User: A phenylalanine on a strand is the only aromatic residue in this site on an RNA-binding protein from Candidatus Magasanikbacteria. The sequence may be just one domain of the protein.

Target: MPLSFLGDTLKNRIAAQTPLKKQLQASRIVECAKELLLEMFGKEQERNIAALFLKNRTLTISCANSAVAQEVRLRQQEIVNGVNAKIGKNEVDRIRYLL

Starting minibinder, 79 residues: MSEYELAAEFILENIADARENGGSPTLVAESFVRRAVQRGNPALLAALRLVIRKYEESDSPSDRRVARRIEEKLEEESQ

How do they fit together?

Model: Every structure and binding effect here is computed, and none is measured. The binder's D17, A18 and V28 lie against that phenylalanine, F53, and D17 forms a salt bridge with target K55. Binder F10 and F32 meet target L98, while binder N14 hydrogen-bonds to target R96. Each mutant of the binder is compared with the incumbent, the best design so far.

User: What do R34->Y and R39->Q do in helix 2?

Model: Predicted affinity is about unchanged, so the start remains the incumbent. Tyrosine removes a positive charge near target R47, rests against target R47, N48 and A64, and hydrogen-bonds to N48. Position 39 stays peripheral. Binder S31 and R35 lose their hydrogen bonds to target S62, which may offset the gains.

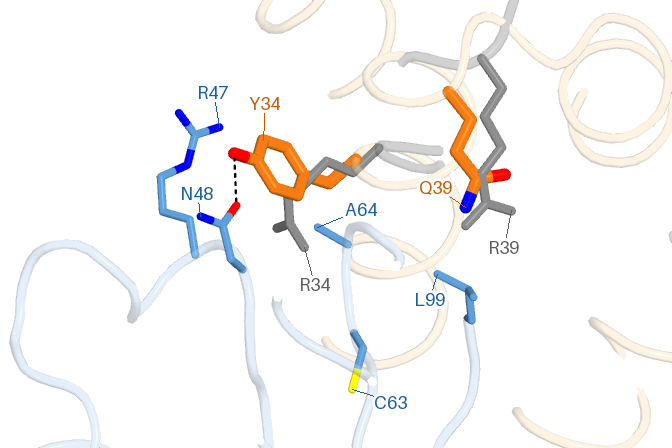
R34->Y and R39->Q, with old side chains gray, new ones orange, and target R47, N48, C63, A64 and L99 blue. Here and below, any dashes link polar atoms that lie close in one sampled model; a bond that most other predictions lack is treated as absent in the text.

User: And R35->N with R39->H?

Model: This mutant is predicted to bind far worse. Binder R35 hydrogen-bonds to the target's S62 and C63 backbone and lies against C63 and A64. The shorter asparagine trades all this for contact with target L99, including a bond to its backbone, while histidine hardly engages. Either mutation could be responsible.

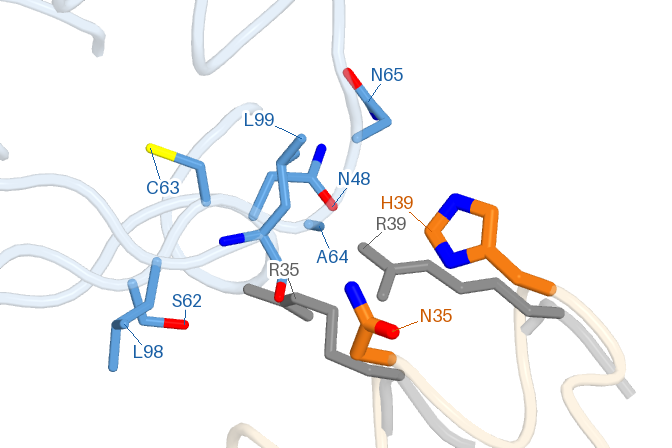
R35->N and R39->H with target S62, C63, A64, N65 and L99.

User: What about R34->L with R39->Y?

Model: The pair is expected to hurt. Leucine removes the like charge but only grazes the target, while tyrosine meets target L99 and bonds to the S66 backbone. Binder R35 shifts its hydrogen bonds from target S62 and C63 to the L99 backbone, possibly a poor exchange.

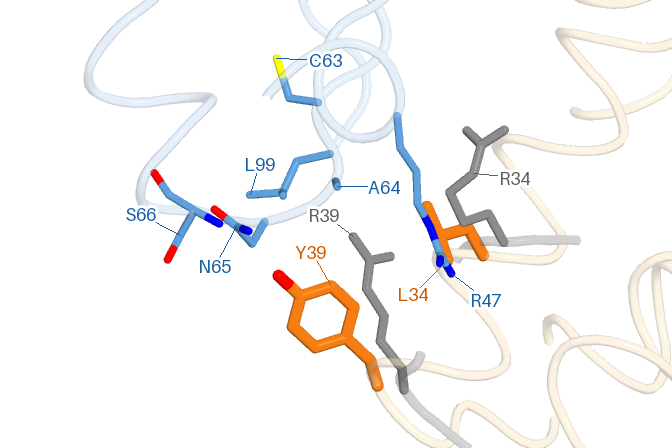
R34->L and R39->Y with target R47, A64, S66 and L99.

User: How about D17->G in helix 1 and V28->A in helix 2?

Model: Predicted affinity decreases. Glycine gives up the salt bridge to target K55, and alanine reaches target L52 but no longer F53. Binder A18 also loses that ring. Thinner packing around F53 is a plausible cause, though the two mutations cannot be separated.

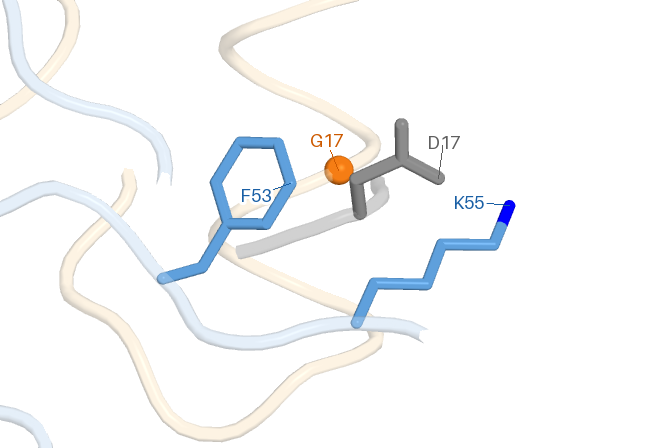
D17->G with target F53 and K55.

User: What does R35->S do alone?

Model: It is predicted to strengthen binding, and this mutant becomes the incumbent. Serine exchanges arginine's contacts for a hydrogen bond to the backbone of target L99. Binder R39 settles against L99, and binder R34 is no longer close to target R47. Asparagine makes that backbone bond too, so the benefit may lie in these surrounding adjustments.

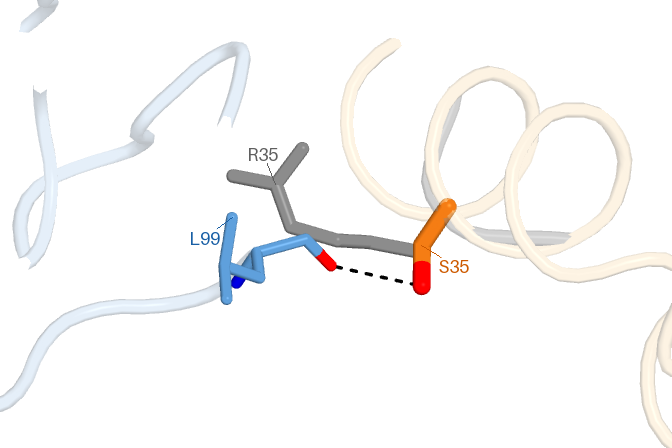
R35->S with target L99, the old binder superposed on the new pose.

User: And N14->E in helix 1 with S31->L in helix 2?

Model: Together they are computed to be highly unfavorable. In the incumbent these positions hydrogen-bond to target R96 and S62, respectively. Glutamate might seem a natural partner for arginine, but the mutant cannot be placed reliably on the target, so its contacts are unknown.

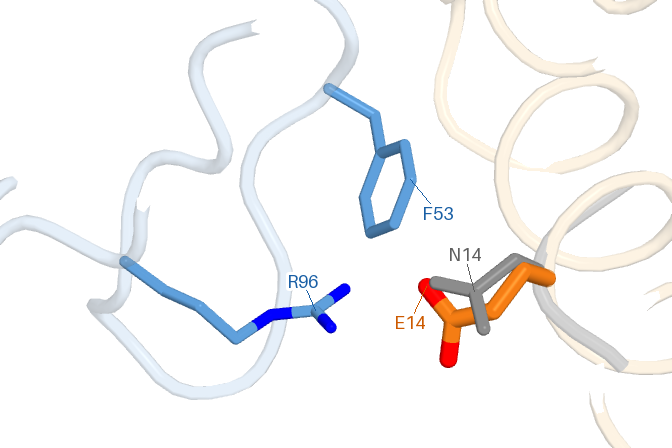
N14->E, overlaid on the earlier pose, with target F53 and R96.

User: What happens with S35->V?

Model: Predicted affinity decreases sharply, and no dependable binding arrangement emerges. Valine lacks the hydroxyl with which serine can bond to the backbone of target L99. It also branches next to its own backbone, which may suit this helical position poorly.

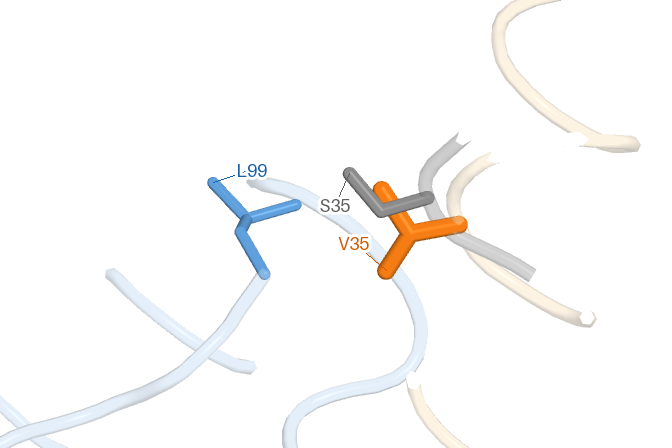
S35->V with target L99.

User: And S35->T, together with R19->K in helix 1?

Model: This pair is predicted to weaken binding greatly. Threonine touches target L99 but, despite its hydroxyl, loses the hydrogen bond. Lysine loses the backbone hydrogen bond linking binder R19 to target Q23. Threonine branches like valine, suggesting a shared problem, although R19->K may contribute.

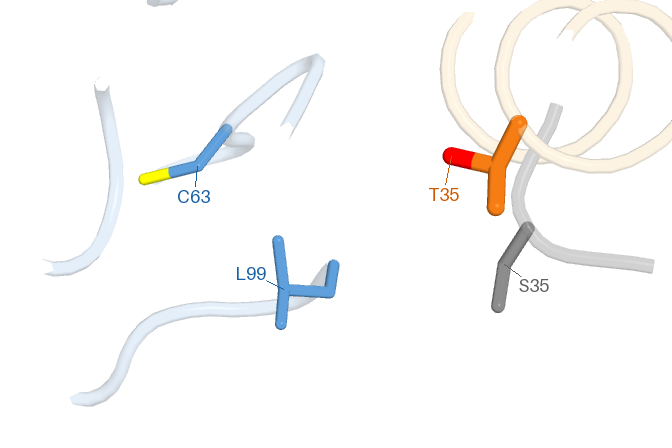
S35->T with target C63 and L99.

User: How does A18->S fare in helix 1?

Model: It is expected to hurt a great deal. Serine still sits against target F53, but binder R19 loses its bond to target Q23, and binder R34 nears target R47 again. Binder Q38 does gain a bond to target N65. Pressing a polar hydroxyl against a nonpolar ring may be the underlying cost.

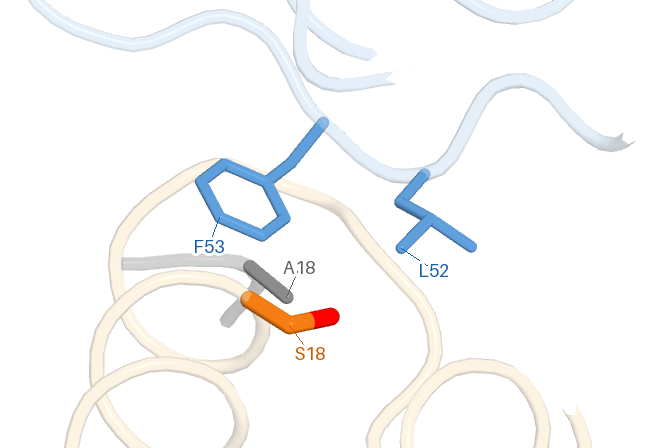
A18->S with target L52 and F53.

User: What about its neighbor, D17->Q?

Model: The mutant is predicted to bind much worse. Glutamine keeps contact with target F53 and K55 but, being neutral, loses the salt bridge, which suggests that the charge matters. Among other shifts, binder F32 leaves target L98 and binder R19 loses its bond to target Q23.

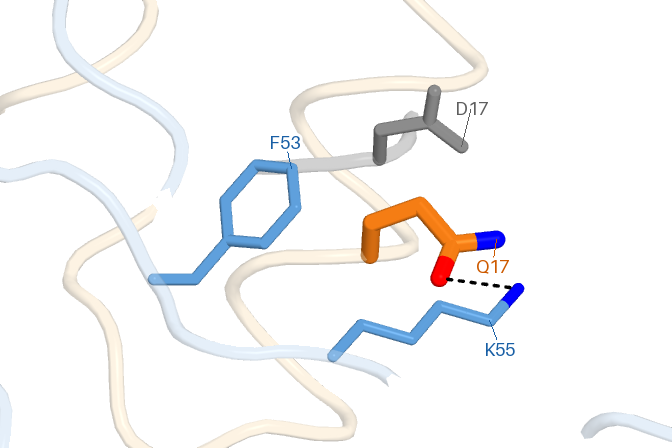
D17->Q with target F53 and K55.

User: And F10->V in helix 1 with R39->Y?

Model: Predicted affinity decreases steeply. In the incumbent, binder F10 only brushes target R96, and binder R39 rests on target L99. The mutant's placement is uncertain, and those modest contacts do not explain so large a loss.

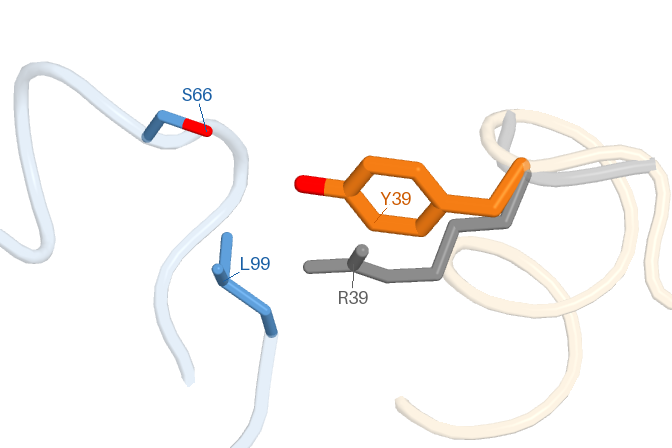
R39->Y, overlaid on the earlier pose, with target S66 and L99.

User: What does A18->E do?

Model: It is computed to be strongly unfavorable, leaving no trustworthy model of the complex. Alanine fits against target F53, where glutamate would bring both bulk and charge. Taken with the serine mutant, this suggests that the position prefers a small, nonpolar side chain.

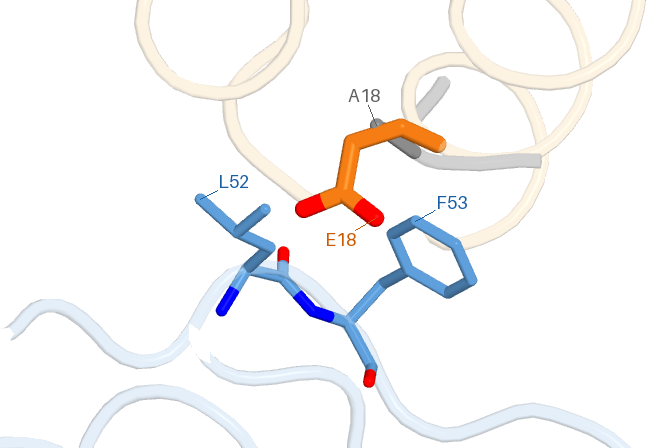
A18->E, overlaid on the earlier pose, with target L52 and F53.

User: How about D17->G with S24->P in the loop?

Model: The combination is predicted to weaken binding severely, and its contacts cannot be assigned. Glycine cannot supply the salt bridge to target K55. Binder S24 only skims target L52, so any added harm from proline might come from restricting the loop.

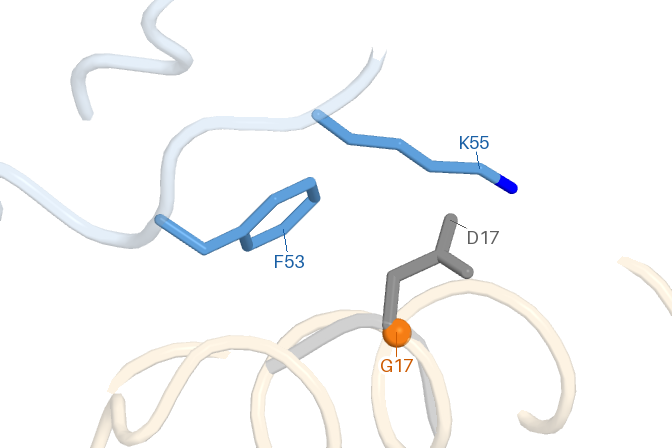
D17->G, overlaid on the earlier pose, with target F53 and K55.

User: And F32->L with Q38->E, both in helix 2?

Model: They are expected to hurt badly. Binder F32 lies against target L98, while binder Q38 hardly reaches target A64 and N65. Losing the broad aromatic surface could matter, but without a reliable structure or separate mutants, the new charge remains a suspect too.

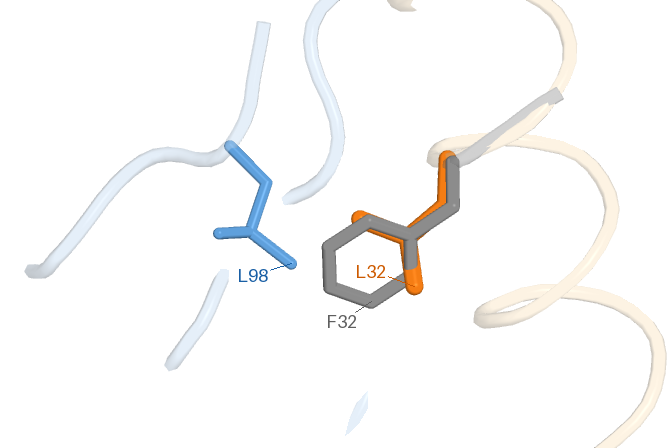
F32->L, overlaid on the earlier pose, with target L98.

User: What comes of N14->V with D17->P?

Model: This mutant is predicted to bind far worse and finds no convincing position on the target. The new side chains cannot reproduce the hydrogen bond to target R96 or the salt bridge to target K55. Proline may also distort helix 1.

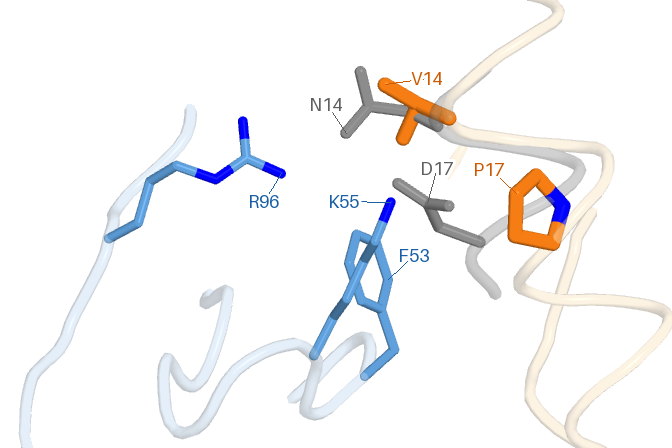
N14->V and D17->P, overlaid on the earlier pose, with target F53, K55 and R96.

User: And the loop mutation G22->H with S35->V?

Model: The pair is computed to be very unfavorable, with the binding geometry unresolved. Binder G22 lightly touches the target helix carrying Q23, A26, S27 and V30, where histidine might be crowded. However, S35->V alone already gives a large predicted loss, so this says little about histidine.

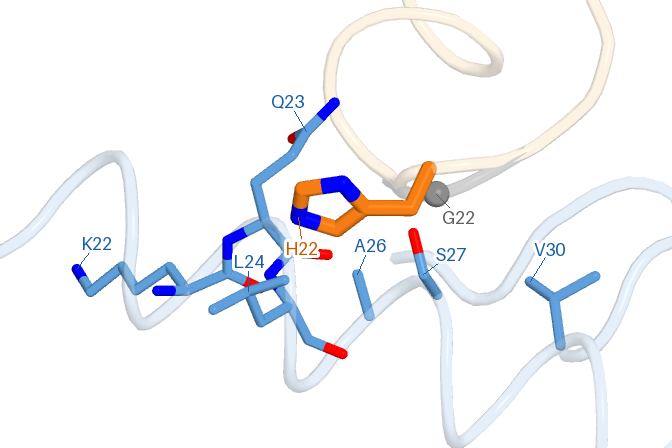
G22->H, overlaid on the earlier pose, with target Q23, A26, S27 and V30.

User: What about A16->S in helix 1 with S31->V?

Model: Predicted affinity increases, and both mutations pass into the new incumbent. Valine replaces a hydrogen bond to target S62 with packing against the same residue. Position 16 has no consistent target contact before or after. That makes valine the likelier contributor, perhaps through a snugger fit, but no mutant isolates it.

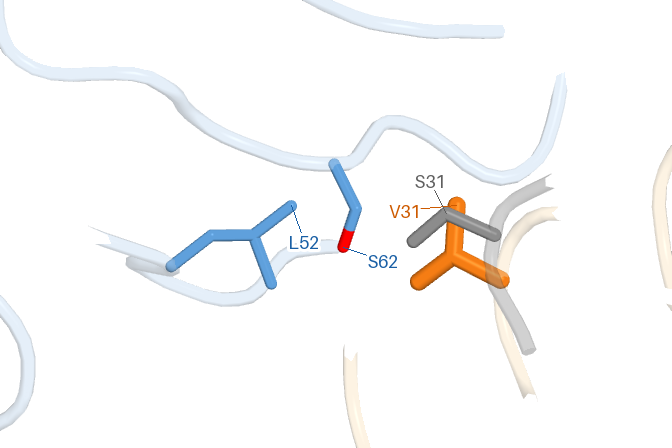
S31->V with target L52 and S62.

User: And S35->K with Y55->F in helix 3?

Model: This mutant is predicted to bind better and takes over as incumbent. Where serine bonds to the backbone of target L99, lysine lies along L99 and hydrogen-bonds to target S62 and the backbones of C63 and L98. Its flexible, unbranched chain plausibly carries the amino group to these acceptors.

Binder N21 also gains contact with target F53 and a backbone-to-backbone bond with target L54, although binder V28 leaves F53 and binder R34 approaches target R47. Binder position 55 makes no lasting target contact, but it could act through the fold, so the credit belongs to the pair.

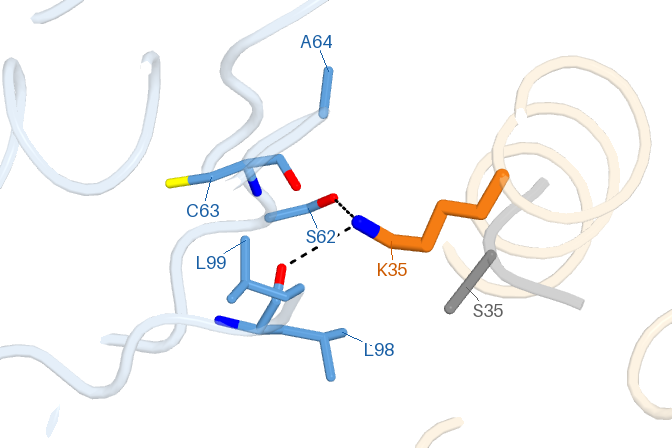
S35->K with target S62, C63, A64, L98 and L99.

User: What does E20->P do in helix 1?

Model: It is computed to be roughly neutral, and the incumbent stays. Both glutamate and proline only graze target Q23, and binder A18 loses its contact with target F53. Proline may be tolerated because the helix ends here.

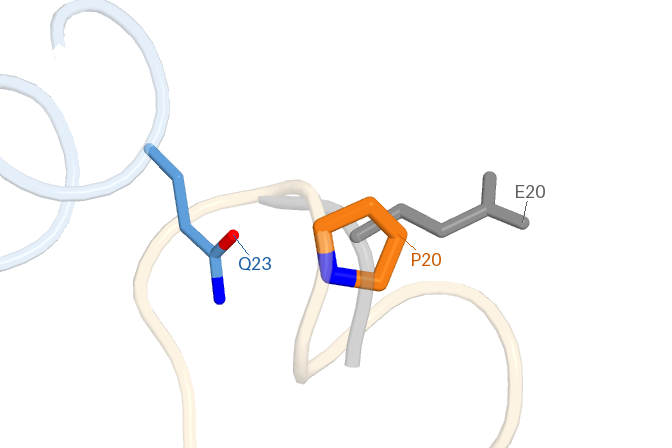
E20->P with target Q23.

User: Which design is best overall?

Model: It carries A16->S, S31->V, R35->K (by way of serine) and Y55->F. It is predicted to bind far better than the start, with a confidently modelled interface.

Final design: MSEYELAAEFILENISDARENGGSPTLVAEVFVRKAVQRGNPALLAALRLVIRKFEESDSPSDRRVARRIEEKLEEESQ

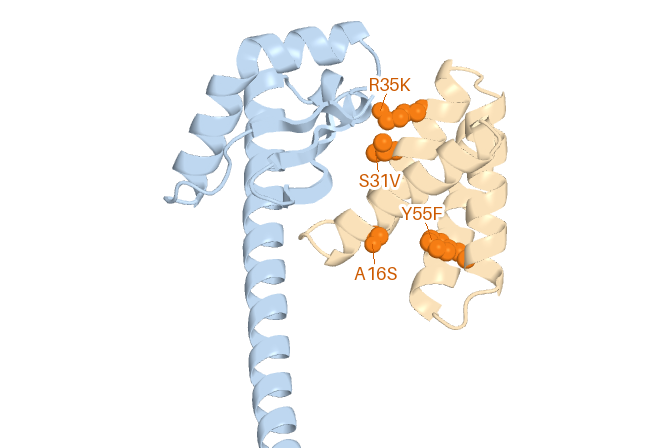
The whole final complex, with the target pale blue, the binder pale orange, and side chains that differ from the start as orange spheres.

User: So what does this target want from a binder?

Model: The predictions favor covering target F53 and pairing with the nearby K55, using a negatively charged aspartate at binder position 17 and a small, nonpolar alanine at 18. Binder N21 adds packing there and a backbone bond to target L54. Around target S62 and the end of the target chain, they favor valine at binder position 31 and an unbranched hydrogen-bond donor at 35, either serine or, in the best design, lysine. The valine and lysine are each supported only as part of a pair.

The best model also has binder F10 and F32 against target L98, binder L27 and V28 against target L52, and hydrogen bonds from binder N14 to target R96 and from binder R39 to the backbone of target A64. Their individual importance is untested.

The predictions argue against losing the charge at binder position 17, putting serine or glutamate at 18, and placing valine or probably threonine at 35. The like charges of binder R34 and target R47 appear tolerable, since neither mutant replacing R34 is predicted to bind better and the best design keeps the two side by side.